Edits to a minibinder against a Tissierellia metallopeptidase family protein

The binder covered a surface made of an exposed β-strand, the helical faces beside it and nearby loops. The target was a metallopeptidase family protein from Tissierellia, possibly a single domain of it. All structures and binding outcomes here were predicted by computation, and none was measured in an experiment.

Target sequence: MRNFPDIDRVQEMLDEIAMGLPKEFFDGLNNGIVLIEEEKFHPETMMNLSKLNIMGEYVREITGNSIRIYYGSFKRLYEGSPEAYIKLRLEDTLLHEFRHHLEHRAGVNDLILEDKRNMERYRERWER

Starting binder, 75 residues: MPQIIRITFFNDDRFYVLEFEARDDEAEEVLARLSALLRQAPNMDRETFERELRALVRYVREEMGLERARVRPLN

Folding the sequences together gives this model.
């Protein structure tokens, strides 16, 4: 039987995960963690006749930074899975996006600390 | 097509959830207003922050017409 938790239950899981994180993770995350009802697809999947879901993303805008989690994408991918497994997948996605947030913050700090050689390493990484 | 949006955010040792139904352009405006409030939050005590947060939600409900908008702290 294929079931998936409703959006209220997924919100509860995300909140439990978020409240268990070090509070400093939230510094500079001025739009918070946004749970969005609809699914999101990769733009490139429209060209390949297959659909790849975006599960989460870290969004940087002038107005604020957010982590976005797409309920519809999780429902499509994990329908029929046990809740414990769904929660693990939510946690993995959320932490992946928090890694991006923390990396952005660390990049700003590295510039302040005047480590010029680390700047060249950062340039090499964006070439992949 | 409006969809459910829920935002979990943190301020002054407390988590909050702001919930609403909105089109993408409306959601972006709510997010921009929330971000502006959160940037000012270090200058507020919790009572002031929560008053400003409820004023934001009232604006979202009454001026933007998102009648289901609401905010609550997490326990």
């Amino acid at each position: 039987m294929r079931n998936f938790p409703d959006i209220d239950r997924v919100q509860e899981m995300l909140d439990e995960i978020a409240m268990g994180l070090p509070k400093e993770f939230f510094d500079g995350l001025n739009n918070g963690i946004v749970l969005i009802e609809e699914e999101k697809f990769h733009p490139e999947t429209m060209m390949n006749l297959s659909k790849l879901n975006i599960m989460g993303e870290y969004v940087r805008e002038i107005t604020g930074n957010s982590i976005r989690i797409y309920y519809g994408s999780f429902k499509r991918l994990y329908e029929g899975s046990p809740e414990a497994y769904i929660k693990l997948r939510l946690e993995d996605t959320l932490l992946h996006e928090f890694r991006h947030h923390l990396e952005h913050r660390a990049g700003v700090n590295d510039l302040i600390l005047e480590d010029k050689r680390n700047m060249e390493r950062y340039r090499e990484r964006w070439e992949r | 097509m409006p969809q459910i949006i829920r935002i979990t955010f943190f301020n002054d040792d407390r988590f909050y959830v702001l919930e609403f139904e909105a089109r993408d352009d409306e959601a972006e405006e709510v997010l921009a207003r929330l971000s502006a409030l959160l940037r000012q939050a270090p200058n507020m005590d919790r009572e002031t922050f929560e008053r400003e947060l409820r004023a934001l939600v009232r604006y979202v409900r009454e001026e933007m017409g998102l009648e289901r908008a609401r905010v609550r702290p997490l326990n």

In the starting model, the binder's first strand paired with the target strand, with backbone hydrogen bonds from binder I4, R6 and T8 to target E37, L35 and I33, respectively. Binder F10 and F15 lay against a helical patch formed by target A18, M19, K23 and F26. The binder's first helix rested on the target loops around N30 and T63. Each step made an edit to the reference, meaning the best design so far, and was compared with it.

Step 1. After F9W, the binder showed a large loss in predicted affinity relative to the reference. Binder F9, on the first strand, only grazed target G32, as did the tryptophan. In the binder's first helix, S35 gained a hydrogen bond to target N31, but L31 lost its packing on that residue and E28 moved away from target E61 and R68. The larger ring may have displaced the helix. F9 was retained.

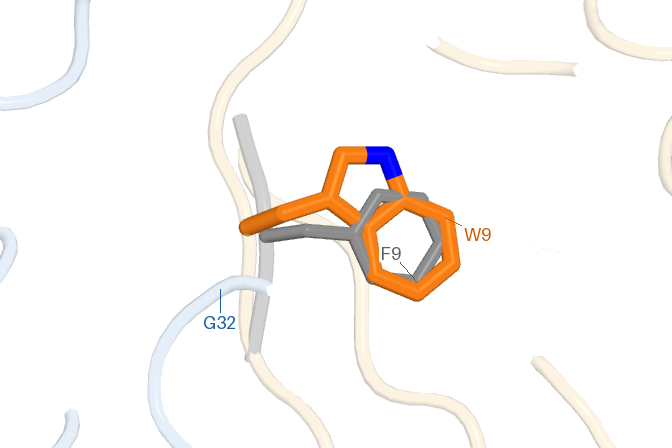
F9W near target G32, with the old side chain in gray, the new one in orange and the target in blue. These views use one predicted model apiece and draw its polar contacts as dashes; only those that persist from model to model count as bonds in the text.

Step 2. The predicted effect of Q3H on target engagement was a sharp reduction. Binder Q3, at the start of the first strand, had packed against target E38 and hydrogen-bonded to the backbone of target E37 and E38. Histidine kept only the packing, and binder I5 lost contact with target I36. The flexible glutamine amide probably reached backbone groups that a rigid ring could not. The edit was dropped.

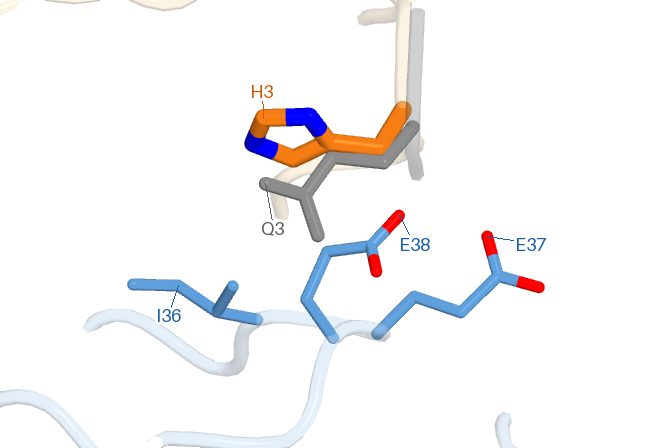
Q3H beside target I36, E37 and E38.

Step 3. The E28I variant, modelled in complex with the target, was seemingly a weaker binder. Binder E28, in the first helix, had formed a salt bridge with target R68 while lying close to the like charge of target E61. Isoleucine made no lasting contact. Binder R6 and I7 gained packing on target I7 and G32, respectively, but binder Q3 and I4 lost hydrogen bonds to the target E37 backbone, and I4 left target I7. The reference stood.

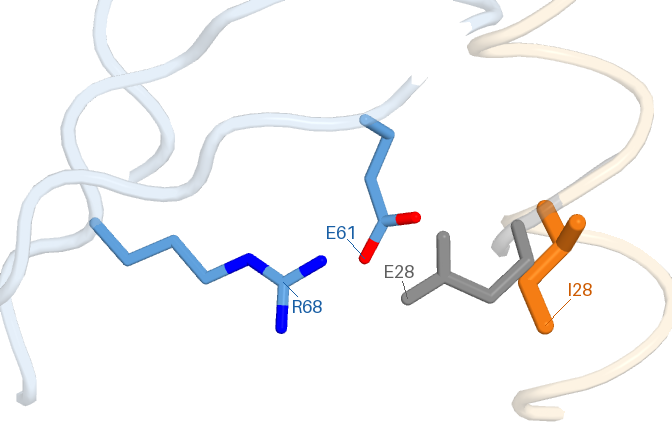
E28I with target E61 and R68.

Step 4. For E28N, the predicted outcome was a binder likely tighter than the reference. Asparagine gave up the salt bridge and merely brushed target R68, but it also removed the negative charge next to target E61. Isoleucine had removed that charge too, so relief of repulsion could not be the whole explanation. A small, polar side chain may have suited these charged surroundings better than a branched, hydrophobic one. E28N was carried forward.

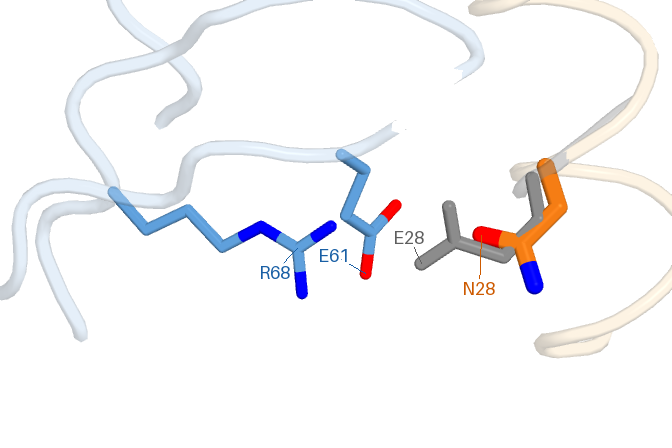
E28N with target E61 and R68.

Step 5. It seemed that M44L left predicted affinity about where it was. This binder loop position had no stable contact with the target as either methionine or leucine, so the exchange of hydrophobic side chains offered the interface nothing new. M44 stayed.

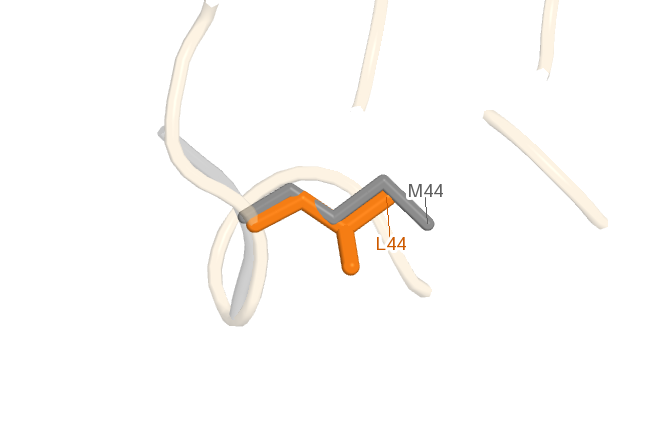
M44L, with no target residue close enough to be drawn.

Step 6. T8W appeared to render the binder far less potent at binding, as modelled against the reference. Binder T8, on the first strand, had hydrogen-bonded to target Q11 and D15. Tryptophan kept a bond to D15 and the backbone pairing with target I33, lost the bond to Q11, and packed across target Q11, L14, D15, I33 and L35. Binder R6 and R39 also gained contacts, but binder I4 lost its packing on target I7 and E37 and its backbone pairing with E37. Fitting the bulky ring may have pried up the start of the strand. T8 was retained.

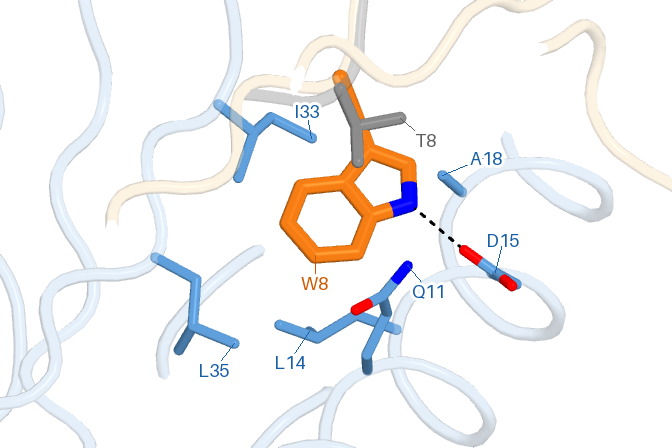
T8W among target Q11, L14, D15, A18, I33 and L35.

Step 7. After Q3Y, the binder showed a loss in computed affinity. Tyrosine lay against target I36 and E38, and binder N75 picked up a contact with target M19, but the glutamine's hydrogen bonds to the target backbone at E37 and E38 were gone. As with histidine, ring packing seemed a poor substitute for those bonds. Q3 stayed.

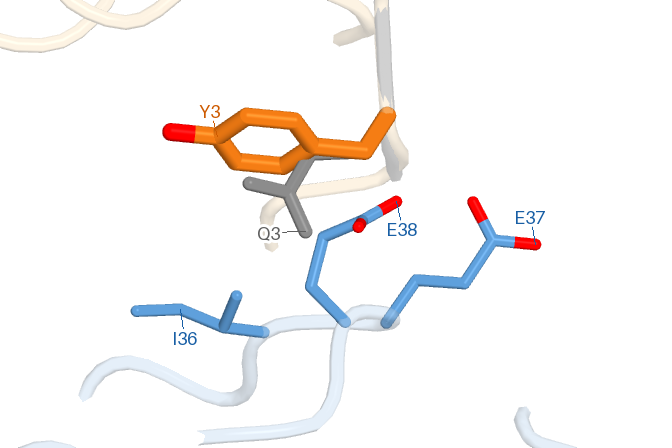
Q3Y beside target I36, E37 and E38.

Step 8. The effect of P73T on predicted target engagement was an improvement over the reference. Neither proline nor threonine at this position in the binder's third strand held a contact with the target, so the contacts did not explain the gain. Threonine favors strands and has the backbone NH that proline lacks, which may have steadied the binder's sheet. P73T joined E28N in the reference.

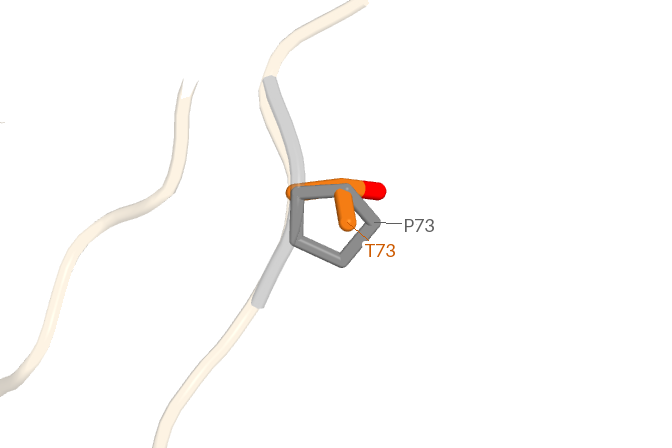
P73T, with no target residue near enough to be shown.

Step 9. The S35K variant, modelled with the target, was seemingly a much weaker binder. Binder S35, in the first helix, had rested against target N30 and hydrogen-bonded to the backbone of target T63. With lysine, the binder could not be placed reliably, so no new contacts could be read. There may have been too little room between the helix and the target loops for a long, charged side chain. The edit was discarded.

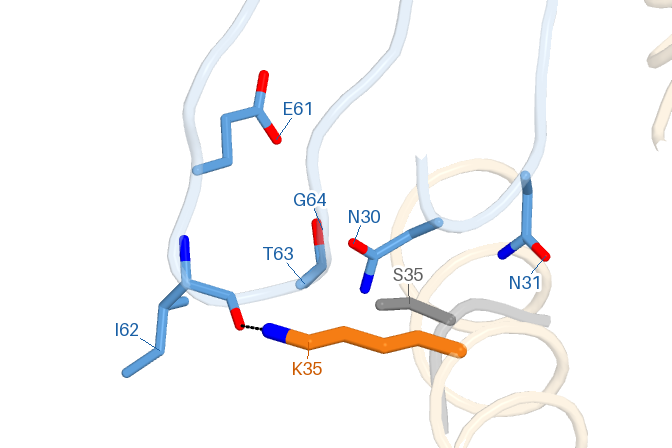
S35K among target N30, N31, E61, I62, T63 and G64.

Step 10. For I5V, the computed outcome was a binder likely far looser than the reference. Binder I5, on the first strand, made only glancing contact with target V34 and L35, and valine did the same. The contacts left the loss unexplained, although the missing methylene may have mattered to packing within the binder. I5 was kept.

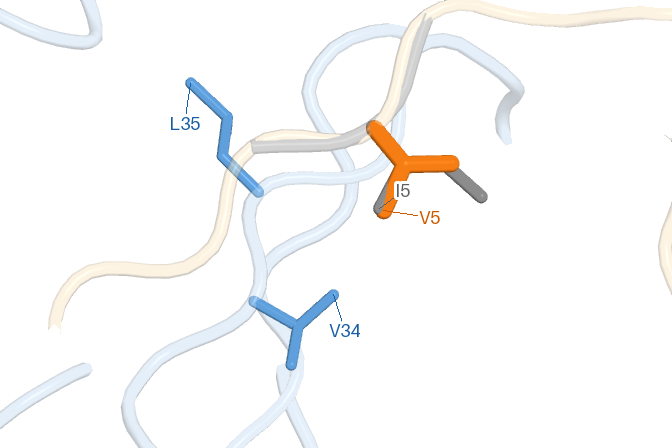
I5V next to target V34 and L35.

Step 11. It seemed that I5R left predicted affinity much lower. Arginine lost even the light contact with target V34 and L35. Binder Q3 traded its bonds to the backbone of target E37 and E38 for another hydrogen bond to E38, binder I4 came off target I7, and binder I7 gained packing on target G32. Together with valine, this suggested that both the size and the hydrophobicity of isoleucine helped seat the strand. The reference was unchanged.

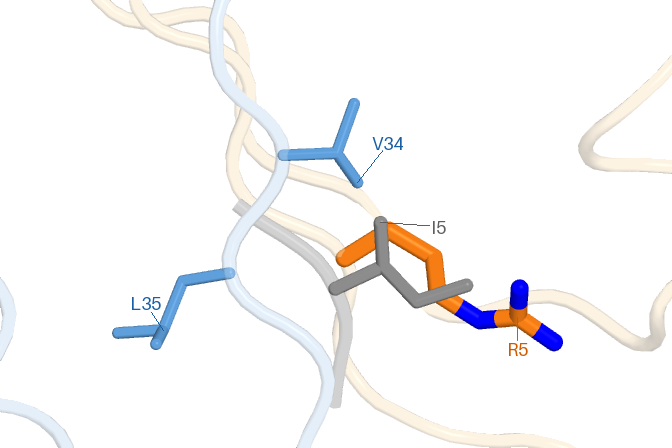
I5R next to target V34 and L35.

Step 12. M44L, tried again with P73T now present, appeared to leave the binder about as potent as the reference in predicted binding. Once more, neither side chain engaged the target from this binder loop, and the edit was not adopted.

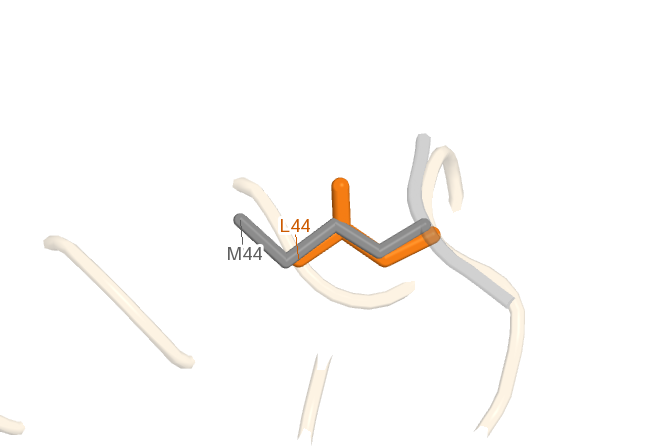
M44L in close-up, with no target residue within drawing range.

Step 13. After L38Y, the binder showed approximate parity with the reference in predicted affinity. Leucine and tyrosine both lay against target N30 from the binder's first helix, while nearby binder S35 switched from packing against N30 to hydrogen-bonding with it. The site apparently had room for an aromatic ring but gained nothing clear from it. L38 stayed.

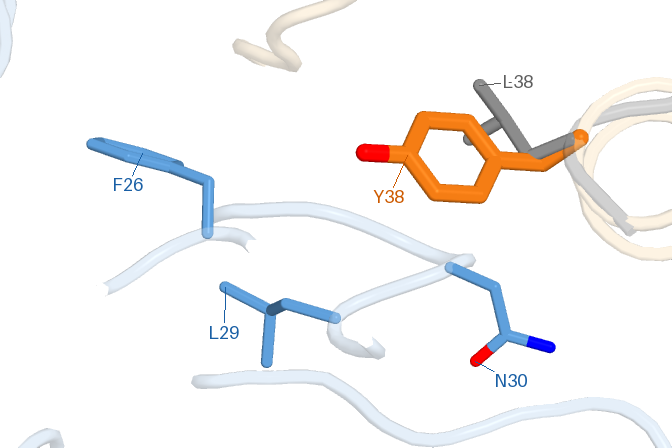
L38Y with target F26, L29 and N30.

Step 14. The modelled effect of T8Q on target engagement was a large reduction. No dependable arrangement of the complex emerged, so it was unclear whether glutamine could replace the threonine's hydrogen bonds to target Q11 and D15. Both replacements at binder position 8 were larger and lacked β-branching, which suggested that the compact, strand-favoring shape of threonine mattered alongside its polarity. T8 was kept.

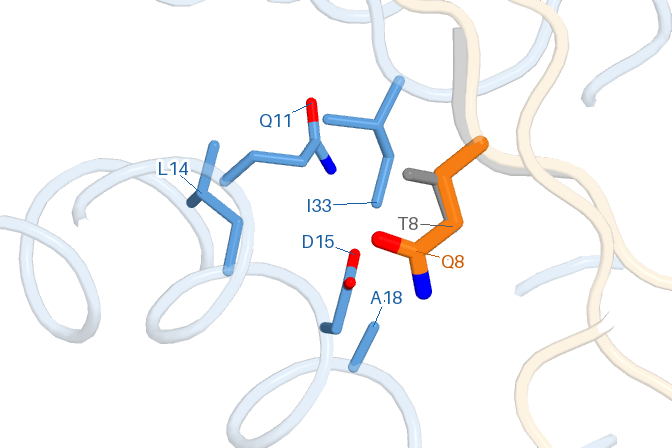
T8Q among target Q11, L14, D15, A18 and I33.

Step 15. The S35G variant, modelled in the complex, was seemingly a stronger binder. Glycine gave up the serine's packing on target N30 and its hydrogen bond to the target T63 backbone, and only skimmed target N30, N31 and T63. Read alongside lysine, this suggested that clearance was worth more here than the hydrogen bond, perhaps because it let the helix settle against the target loops. S35G was carried forward with E28N+P73T.

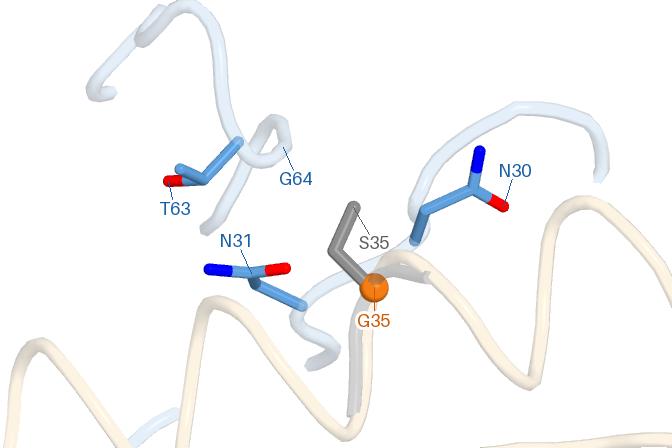
S35G facing target N30, N31, T63 and G64.

Step 16. For I4R, the predicted outcome was a binder likely on par with the reference. Arginine preserved this first-strand position's packing on target I7 and E37 and its backbone hydrogen bonds, and added a salt bridge to E37. The charge pair may have done little more than repay the cost of displacing water, while the backbone pairing worked with either side chain. I4 was retained.

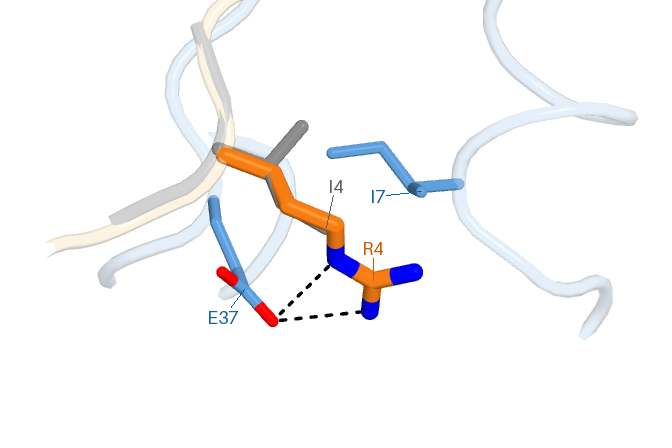
I4R beside target I7 and E37.

Step 17. It seemed that V60M left computed affinity essentially unchanged. Neither residue made a persistent target contact from the binder's second helix. Elsewhere, the backbone of binder L31 gained a hydrogen bond to target N31, and target D15 gained a salt bridge with binder R72 while losing its hydrogen bond with binder T8. These shifts may have offset each other. V60 stayed.

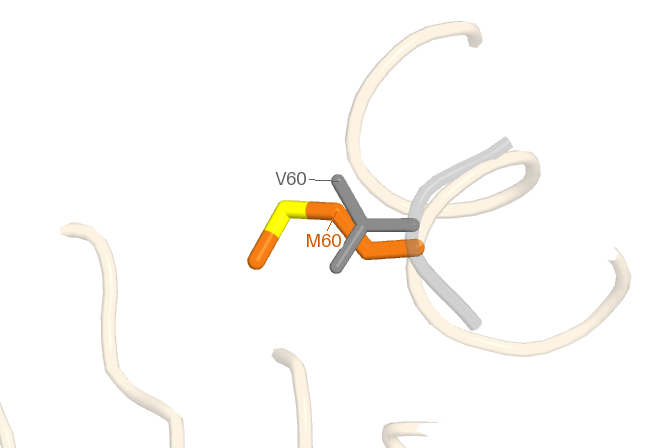
V60M, with no target residue close enough to appear.

Step 18. N28E appeared to leave the binder about equally potent in predicted binding. This reversal restored both the salt bridge with target R68 and the like charge near target E61. The advantage of asparagine in step 4 was therefore not evident with S35G+P73T present. Attraction and repulsion may have roughly cancelled, with the balance depending on the rest of the binder. N28 remained in the reference.

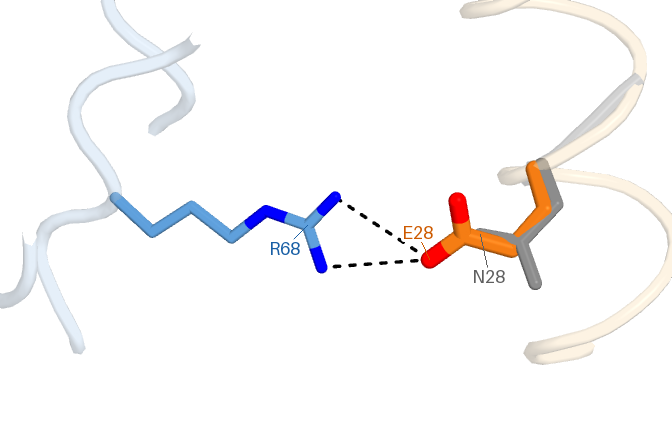
N28E near target R68.

Step 19. After R39T, the binder showed about the same predicted affinity as the reference. Binder R39, in the first helix, had hydrogen-bonded to the backbone of target T63, whereas the shorter threonine bonded to target N30. A polar link to either loop seemed to serve. R39 was kept.

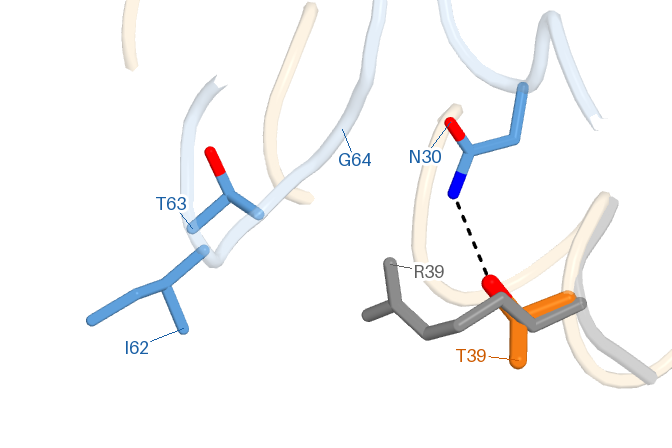
R39T with target N30, I62, T63 and G64.

The best design overall was E28N+S35G+P73T. It was predicted to bind far better than the starting design, and its interface was modelled with confidence.

Final binder: MPQIIRITFFNDDRFYVLEFEARDDEANEVLARLGALLRQAPNMDRETFERELRALVRYVREEMGLERARVRTLN

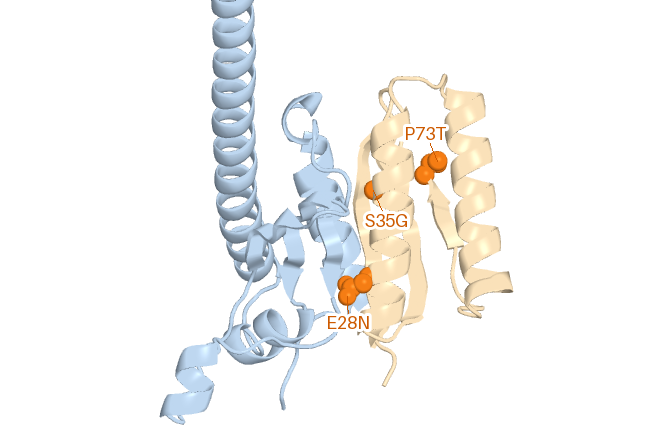
The whole final complex, with the target in pale blue, the binder in pale orange and the side chains that differ from the start as orange spheres.

For this target, the predictions favored a binder strand paired through the backbones of positions 4, 6 and 8 with target E37, L35 and I33. Along it, they preferred glutamine at position 3 to reach the target backbone, isoleucine at 5, and a compact threonine at 8 to meet target Q11 and D15. Position 4 accepted isoleucine or arginine. The final interface also used binder I7 against target V34, the aromatic binder F10 and F15 on the helical patch around target F26, binder L74 against target D15 and M19, and salt bridges from binder R6 and D13 to target D8 and K23, respectively. No edit tested these supporting residues.

On the binder's first helix, the predictions favored glycine at position 35, accepted leucine or tyrosine at 38, and allowed either hydrogen-bonding side chain tried at 39. Position 28 did better with a polar residue, although the edge of asparagine over glutamate depended on context. Away from the interface, threonine was preferred to proline at binder position 73. The changes to avoid, on these predictions, were rings at binder position 3, valine or arginine at 5, larger side chains at 8 and 9, isoleucine at 28 and lysine at 35. Added contacts alone did not ensure better predicted binding, and every edit that cost hydrogen bonds to the target backbone at E37 fared worse.